Self-test: what the target MepH asks of a small helical binder

The target is murein DD-endopeptidase MepH from Gammaproteobacteria, and the binder is a 76-residue miniprotein.
Target sequence: MATTPASPAPAPRAAMRLARLLPLAMLLTLAGCAGPQLATRDAEGLSMDRAMILSEARQSLGTPYRFGGTDASGLDCSGLVQRVYSRAGISVPRTSRRQFARLPPIDEARPGDLLFFDTAGGGDASHVGIYLGDGEMIHAPGRGRRVSVTSLALDYWQERFLGAAAPAP
Starting binder sequence: MEIEDMNKEQLVEELFKDNAAIAFDLADLQEAVKKSDSIDDEDKKKILKLLEFISKEQDEDKKVLQKLKKKVEEEQ

Computed backbone of the complex, before any changes:
């Protein structure tokens, strides 16, 4: 008479090995997505310089984009930054590349700070805007467009973000 | 500066900025369509598929611009 043997369930050891491999695979996947992350800090009070920068930036809304432009008749992205900061008594370099290279870097952007992006795909700071607070940036987008506000929640900006700088104290 | 006043390097740089501005416009439109209350889900799917196709074409144009930039740099 053959007694039916109870089949032992090996599932605990196989499940335990599979469960241990899953956390490692998740960790490797997350590490592959690491890059500079746009971080902001809006709770801090505004200095007089920053209040002036934000006021001058908002007054630039609607100005036409113009390559090489630095005045009210037309602005490019780094020209907007230069004009706004100049009106607050702060000198910054002319191009976005030099602005990113020369200005004091920061980890968390505050209202008035600069945000830099690689929009051309070459690894250089090809675009710059002014952080307004509340997840918004003002910038000169390009030819045929005007100085405008854009949401930083858009994946487009997050994927291209290079870093932030604080020319103002 | 007007287009006729630009040298080759400046023109390539302007073309890169224009291409990037188009890419931003497409991303902004995709988000607006996703969030719209006035477009039903079937139409959203069709519109997003079209915008994705256009975004891929824009990205191929960027690759052409990268090759052109390299060629202009070699002439210097």
């Amino acid at each position: 008479m053959a007694t039916t043997p109870a089949s032992p369930a090996p599932a605990p050891r196989a499940a335990m090995r599979l469960a241990r491999l899953l956390p490692l695979a998740m960790l490797l996947t997350l590490a592959g997505c690491a890059g500079p992350q746009l971080a902001t800090r809006d709770a801090e009070g505004l200095s007089m310089d920053r209040a002036m920068i934000l006021s001058e930036a908002r007054q630039s809304l609607g100005t036409p984009y113009r390559f090489g432009g630095t005045d009210a008749s037309g602005l490019d992205c780094s020209g907007l930054v230069q004009r706004v900061y100049s009106r607050a008594g702060i000198s910054v370099p002319r191009t976005s590349r030099r602005q990113f290279a020369r200005l004091p870097p920061i980890d968390e952007a505050r209202p008035g700070d600069l945000l830099f992006f690689d929009t051309a795909g070459g690894g250089d700071a090809s675009h710059v805007g002014i952080y307004l607070g509340d997840g918004e940036m003002i910038h000169a987008p390009g030819r045929g467009r005007r100085v405008s506000v854009t949401s930083l929640a858009l994946d487009y900006w997050q994927e291209r973000f290079l870093g932030a700088a604080a020319p103002a104290p | 500066m007007e287009i006729e006043d630009m040298n080759k390097e400046q023109l390539v740089e302007e073309l890169f900025k224009d291409n990037a501005a188009i890419a931003f416009d497409l991303a902004d439109l995709q988000e607006a369509v996703k969030k719209s209350d006035s477009i039903d889900d079937e139409d959203k799917k069709k519109i997003l598929k079209l915008l994705e196709f256009i975004s891929k074409e824009q990205d191929e144009d960027k690759k052409v611009l990268q090759k052109l930039k390299k060629k202009v740099e070699e002439e210097q």
Structures here are modelled, and every stated effect on binding rests on a computed interface score, not an experiment.

Q: Trial 1 edits the template, meaning the best design so far, which for now is the starting design. The edits are I3T in a loop, and K62E and Q66S in helix 2. Quick sanity check: gain, loss, or wash?
A: Loss, by prediction, so the template stays. In the template, I3 lies against the target's R143, K62 touches A120 with its positive charge near that of R160, and Q66 hydrogen-bonds to the backbone of A120. The variant settles into no reliable binding arrangement. Serine's shorter side chain may not reach A120, but the three edits can't be separated.

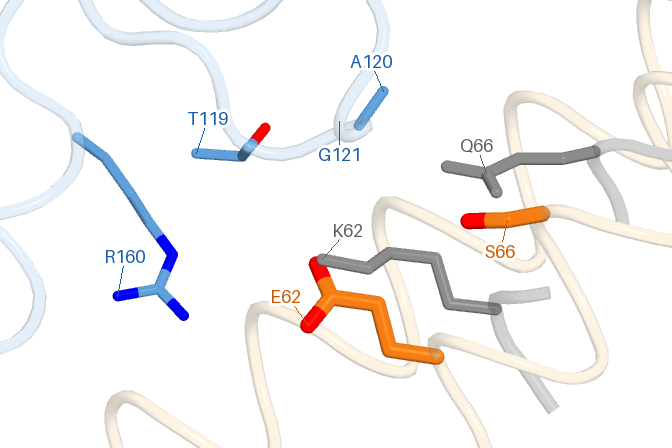
Close-up of K62E and Q66S, with the old side chains in gray, the new ones in orange and the target's T119, A120, G121 and R160 in blue. In every panel, a dashed line is a polar contact in that particular model; the text counts only contacts that most of the models share.

Q: Trial 2 makes two edits in helix 1, Q10L and F16N. Do they cost us anything in binding to the target?
A: Yes, some predicted binding is lost, and the template is kept. Q10 sits against the target's F67 and F16 against its A120; the model finds no dependable pose for the variant. Swapping F16's aromatic ring for a small polar group may weaken the contact with A120, though Q10L could equally be at fault.

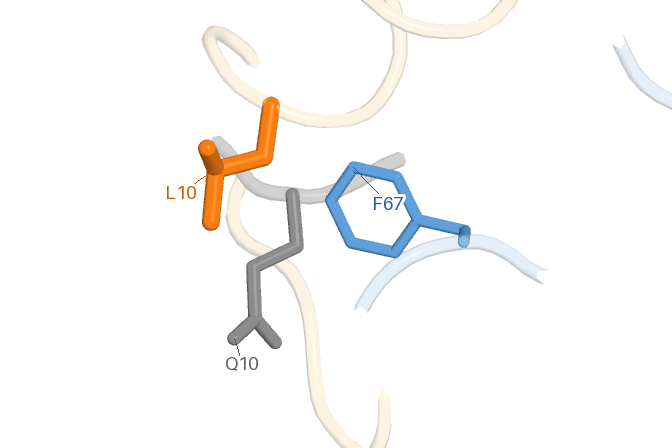
Close-up of Q10L beside the target's F67.

Q: Trial 3 pairs E13S with A20I, both in helix 1. Relative to the template, is the variant a tighter or a looser binder?
A: Looser, the prediction says, and neither edit is carried forward. E13 rests on the target's F67, while A20 hydrogen-bonds to Y156 through its own backbone. No trustworthy pose emerges for the variant. Isoleucine is much bulkier than alanine and may crowd that spot, but E13S changes at the same time.

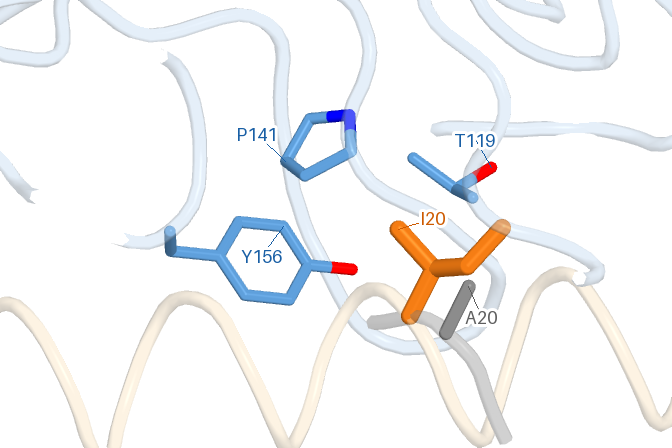
Close-up of A20I with the target's T119, P141 and Y156.

Q: Trial 4 is a single edit in helix 1, K17R. Explain what it does to the binding.
A: It enhances predicted binding, and K17R joins the template. K17 hydrogen-bonds to the backbone of the target's S126. R17 instead forms a salt bridge with D76 and lies against F67. Both side chains are positive, so the likely benefit is the new partner of opposite charge. With only one edit, the credit is clear.

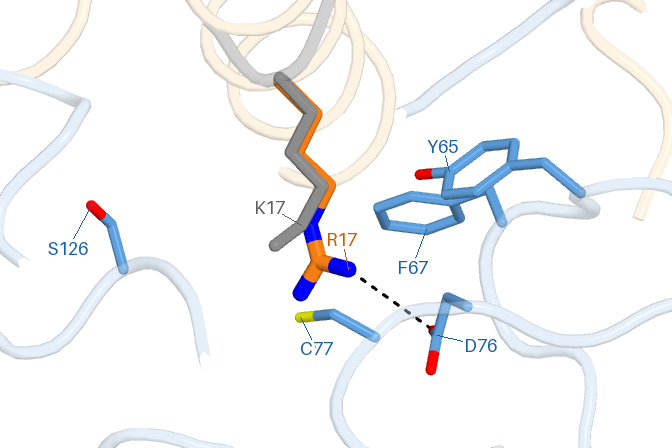
Close-up of K17R with the target's Y65, F67, D76, C77 and S126.

Q: Trial 5 puts A21G and E31S into helix 1. What's the binding outcome?
A: A large predicted reduction; the template is unchanged. A21 touches the target's R145 and E31 touches L154. The variant yields no pose worth trusting. Glycine has no side chain to set against R145, which may contribute, but the trial can't divide the blame between the two edits.

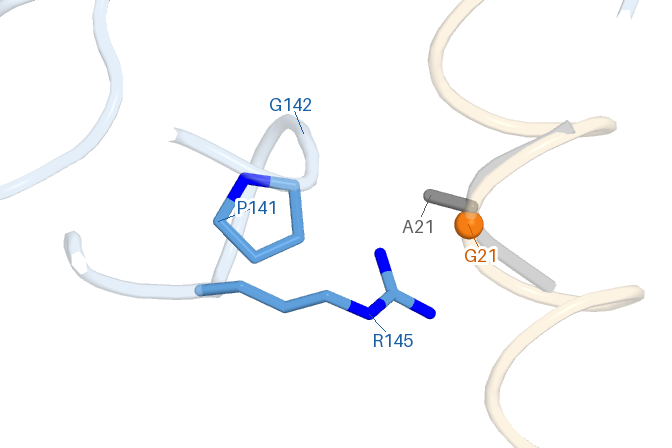
Close-up of A21G with the target's P141, G142 and R145.

Q: Trial 6 tests Q66R in helix 2 by itself. Quick sanity check: gain, loss, or wash?
A: Wash, as far as the model can tell, and the edit is not adopted. Q66 hydrogen-bonds to the backbone of the target's A120 and G121; R66 keeps the bond to A120 only. Meanwhile the binder's K62 gains a hydrogen bond to the backbone of T119. The bond lost and the bond gained may roughly offset each other.

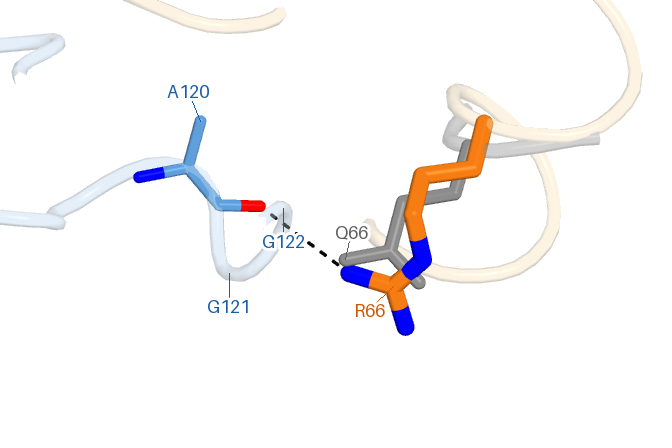
Close-up of Q66R with the target's A120, G121 and G122.

Q: Trial 7 combines M1L and I3A, both in the N-terminal loop, with E31K in helix 1. Do these edits cost us anything in binding?
A: Yes, much of the predicted binding is lost, and the template stands. M1 pairs with the target's F67 backbone to backbone, I3 lies on R143, and E31 sits against L154. The variant has no reliable pose. Alanine offers less surface than isoleucine to rest on R143, one possible factor among three edits.

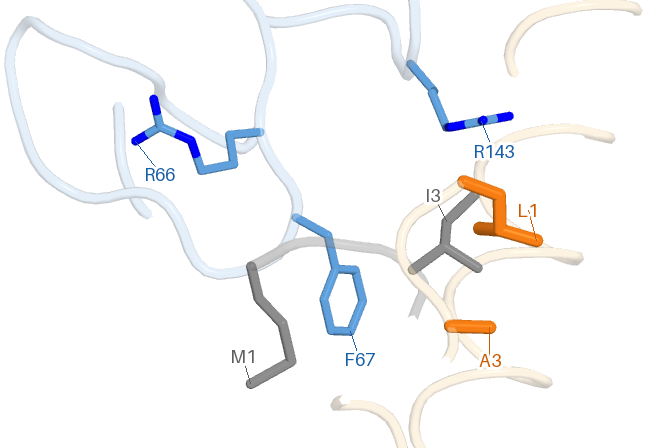
Close-up of M1L and I3A, with the variant laid onto the earlier design's pose, near the target's R66, F67 and R143.

Q: Trial 8 joins A23G in helix 1 to Q66R in helix 2. Is the variant a tighter or a looser binder than the template?
A: Tighter, and by a wide predicted margin; both edits enter the template. Q66R alone makes no difference in trial 6, so the gain depends on A23G, acting alone or together with it. The contacts don't explain why: G23 grazes the target's Y156 just as lightly as A23 does, and R66 only skims A120 and G121. Elsewhere, E14 now rests on Y65 and K62 bonds to the backbone of T119.

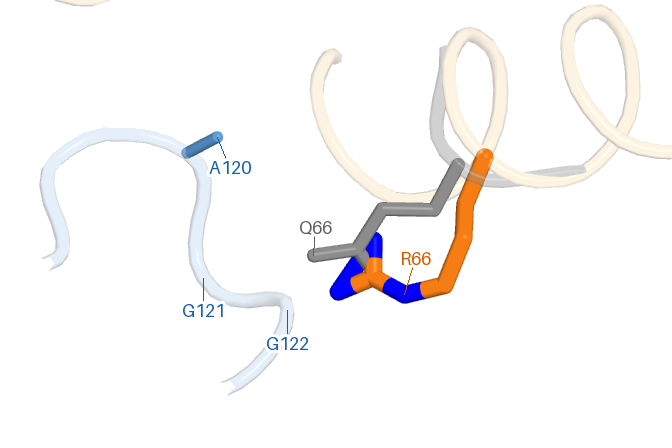
Close-up of Q66R, as made in trial 8, with the target's A120, G121 and G122.

Q: Trial 9 edits L15A in helix 1 and K62Q in helix 2. Explain what they do to the binding.
A: They enhance it, according to the prediction, and both are kept. L15 has no steady contact with the target, and neither does A15. K62 bonds to the backbone of T119 but holds its positive charge near R160. Q62 is neutral, bonds to T119 and rests on A120, while the binder's D59 now forms a salt bridge with R160. Relief from like charges is a plausible reason, though L15A may also contribute.

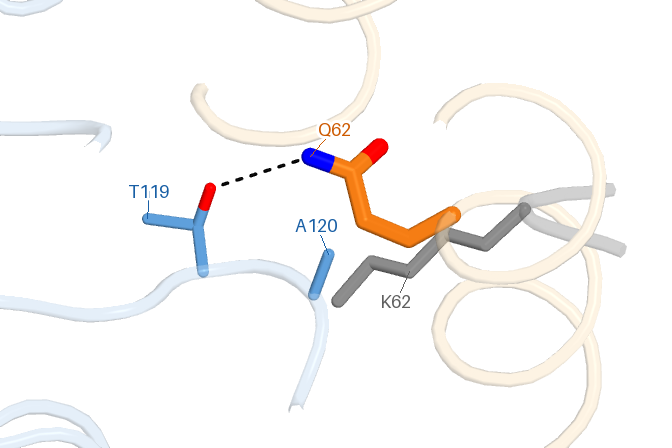
Close-up of K62Q with the target's T119 and A120.

Q: Trial 10 makes A20D in helix 1 and Q62K in helix 2. What's the binding outcome?
A: A large reduction, as modelled, so the template keeps A20 and Q62. D20 gains a hydrogen bond to the target's T119, and E14 gains a salt bridge with R143. Against that, M1 loses its backbone pairing with F67 and E14 loses its contact with Y65. K62 also puts a positive charge back beside R160, which may hurt, but the edits are not isolated.

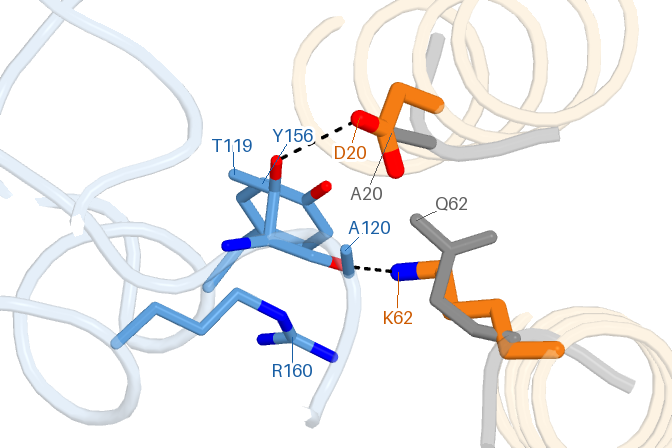
Close-up of Q62K and A20D with the target's T119, A120, Y156 and R160.

Q: Trial 11 changes three helix 1 residues: E14A, R17I and A20Y. Quick sanity check: gain, loss, or wash?
A: Loss, in the model's estimate, and none of the three is carried forward. Y20 adds contacts with the target's T119 and A120 and a bond to the backbone of S126. However, E14 and R17 both give up hydrogen bonds to Y65, and R17 its salt bridge with D76. Uncharged isoleucine can't replace that salt bridge, a likely part of the loss.

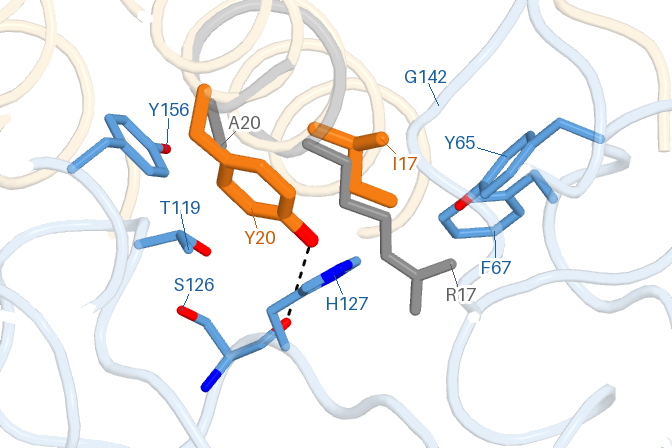
Close-up of R17I and A20Y with the target's Y65, F67, T119, S126, H127, G142 and Y156.

Q: Trial 12 sets I3W in the loop beside E14I in helix 1. Do they cost us anything in binding to the target?
A: Yes, a great deal of binding is predicted to go, and the template holds. W3 still lies on the target's R143, but I14 drops the hydrogen bond to Y65 and only brushes R143. M1, M6 and Q10 all lose their contacts with F67. Isoleucine has no polar group to offer Y65, which may matter, though I3W could be what disturbs the loop.

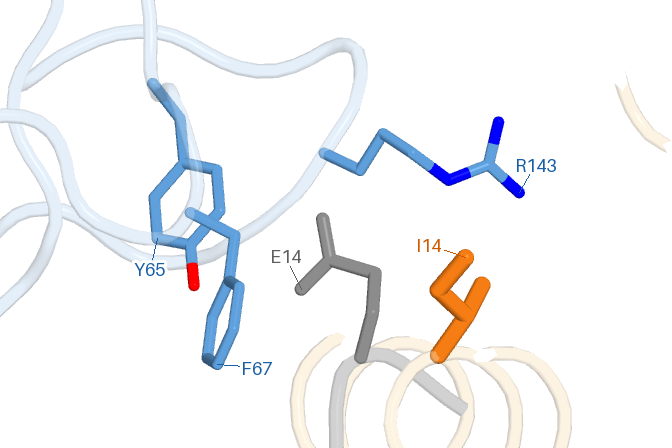
Close-up of E14I with the target's Y65, F67 and R143.

Q: Trial 13 makes M6L in the loop, with E14D and D25E in helix 1. Relative to the template, is the variant tighter or looser?
A: Much looser, on the computed ranking, and the template survives. M6 covers the target's F67, E14 bonds to Y65, and D25 forms a salt bridge with R145. All three edits are conservative, yet no dependable pose appears. D25E keeps the charge but lengthens the side chain, so reach may matter here; the trial can't say which edit does the harm.

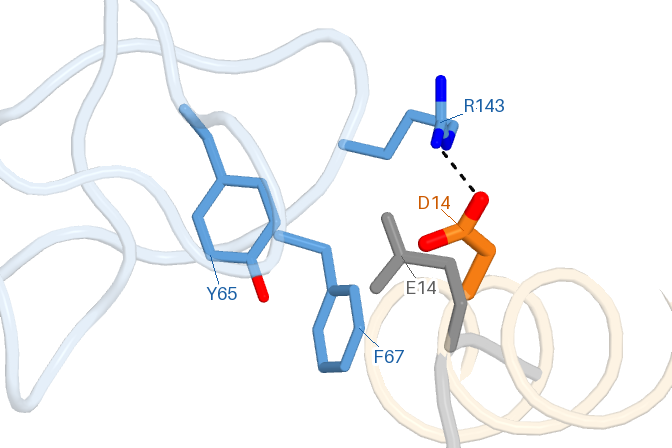
Close-up of E14D with the target's Y65, F67 and R143.

Q: Trial 14 introduces F16L and D25P, both in helix 1. Explain what they do to the binding.
A: They impair it severely, by prediction, and the template is not changed. F16 rests on the target's A120 and S126, and D25 holds R145 in a salt bridge. The variant has no credible pose. Proline disrupts helices and carries no charge for R145, so D25P is the likelier culprit, though F16L is not cleared by this trial.

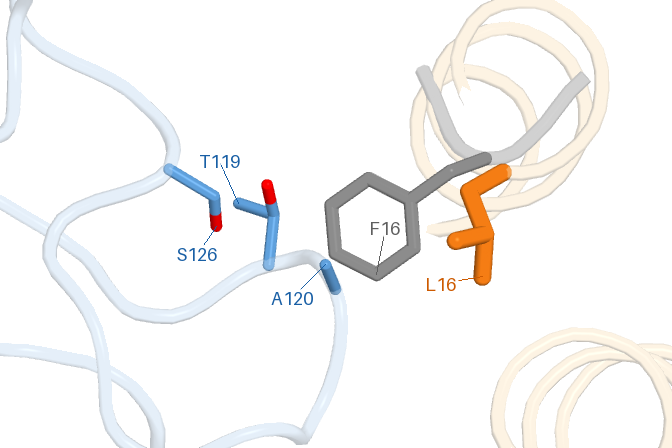
Close-up of F16L with the target's T119, A120 and S126.

Q: Trial 15 combines M6G in the loop with E13M and G23Q in helix 1. What's the binding outcome?
A: A steep predicted reduction, with nothing carried forward. M6 and E13 both sit against the target's F67, and G23 lightly meets Y156. The model gives no firm pose for the variant. M6G removes a whole side chain from F67, a reasonable suspect, but not one this trial isolates.

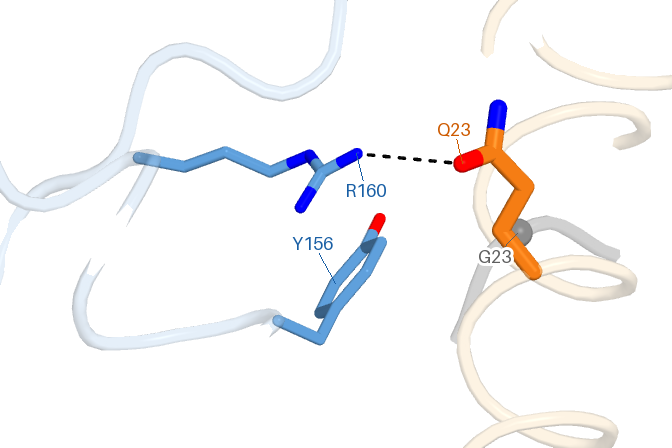
Close-up of G23Q with the target's Y156 and R160.

Q: Trial 16 is the single edit F24A in helix 1. Quick sanity check: gain, loss, or wash?
A: Loss, and a large one in the prediction, so F24 stays in the template. F24 lies against the target's H139, P141, Y156 and W157. A24 reaches only Y156 and W157. Losing a large aromatic side chain from a largely aromatic pocket is the probable reason, and here no second edit clouds the result.

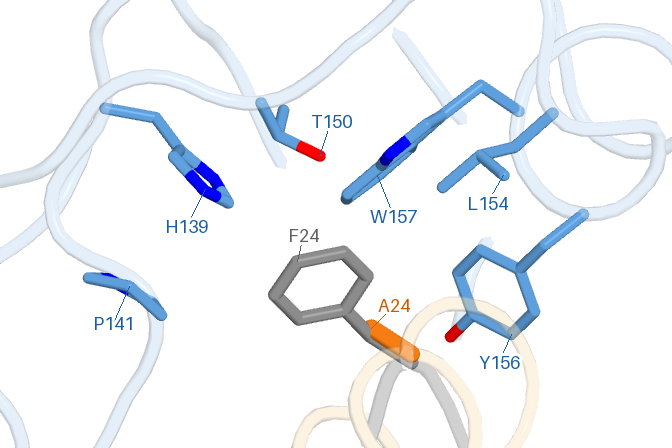
Close-up of F24A with the target's H139, P141, T150, L154, Y156 and W157.

Q: Trial 17 makes F16L and D28I in helix 1 and R66Y in helix 2. Do they cost us anything in binding to the target?
A: No, the variant is predicted to gain binding, and all three edits enter the template. The contacts don't explain it. L16 touches the target's A120 more lightly than F16 does and leaves S126. I28 grazes L154 much as D28 does. Y66 still rests on A120 and G122 but gives up R66's salt bridge with D124. The edits share the credit.

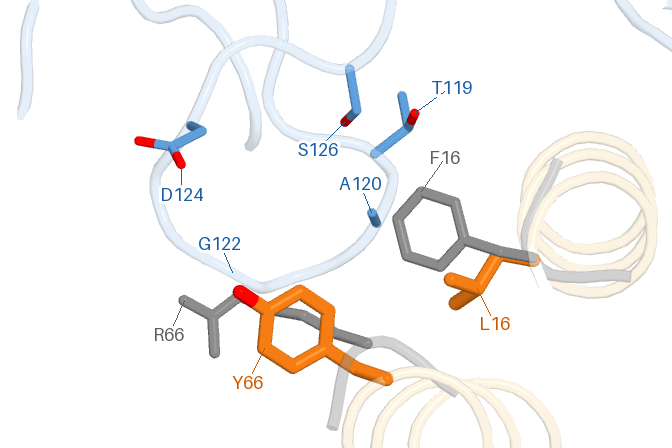
Close-up of R66Y and F16L with the target's T119, A120, G122, D124 and S126.

The template after trial 17 is the best design overall, predicted to bind far better than the starting one.
Final binder sequence: MEIEDMNKEQLVEEALRDNAAIGFDLAILQEAVKKSDSIDDEDKKKILKLLEFISKEQDEDQKVLYKLKKKVEEEQ

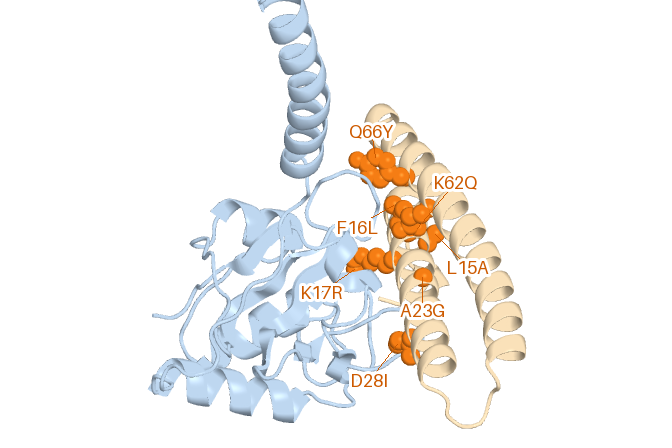
The whole final complex, with the target in pale blue, the binder in pale orange and the side chains that differ from the start as orange spheres.

What does this target want from a binder? The predictions favor a large aromatic at position 24, set among H139, P141, T150, L154, Y156 and W157, and arginine at 17, facing D76. These two lessons are the firmest, since single edits support them. The rest come from combined edits. Acids at 18 and 25 pair with the target's R145, and both trials that alter D25 lose heavily. E14 bonds to Y65, and its replacement by alanine, isoleucine or aspartate always accompanies a loss. M1, M6, Q10 and E13 gather around F67, and no trial that changes them gains. Position 20 seems to want a small residue: isoleucine, aspartate and tyrosine all appear in losing variants. E31, near L154, also looks best left alone. At 62, neutral glutamine is favored over a positive charge beside R160, where D59 supplies a matching negative one. Position 66 is more forgiving, accepting arginine or tyrosine near A120. Avoid shrinking F24, trading R17's charge for a greasy side chain, or placing proline within helix 1.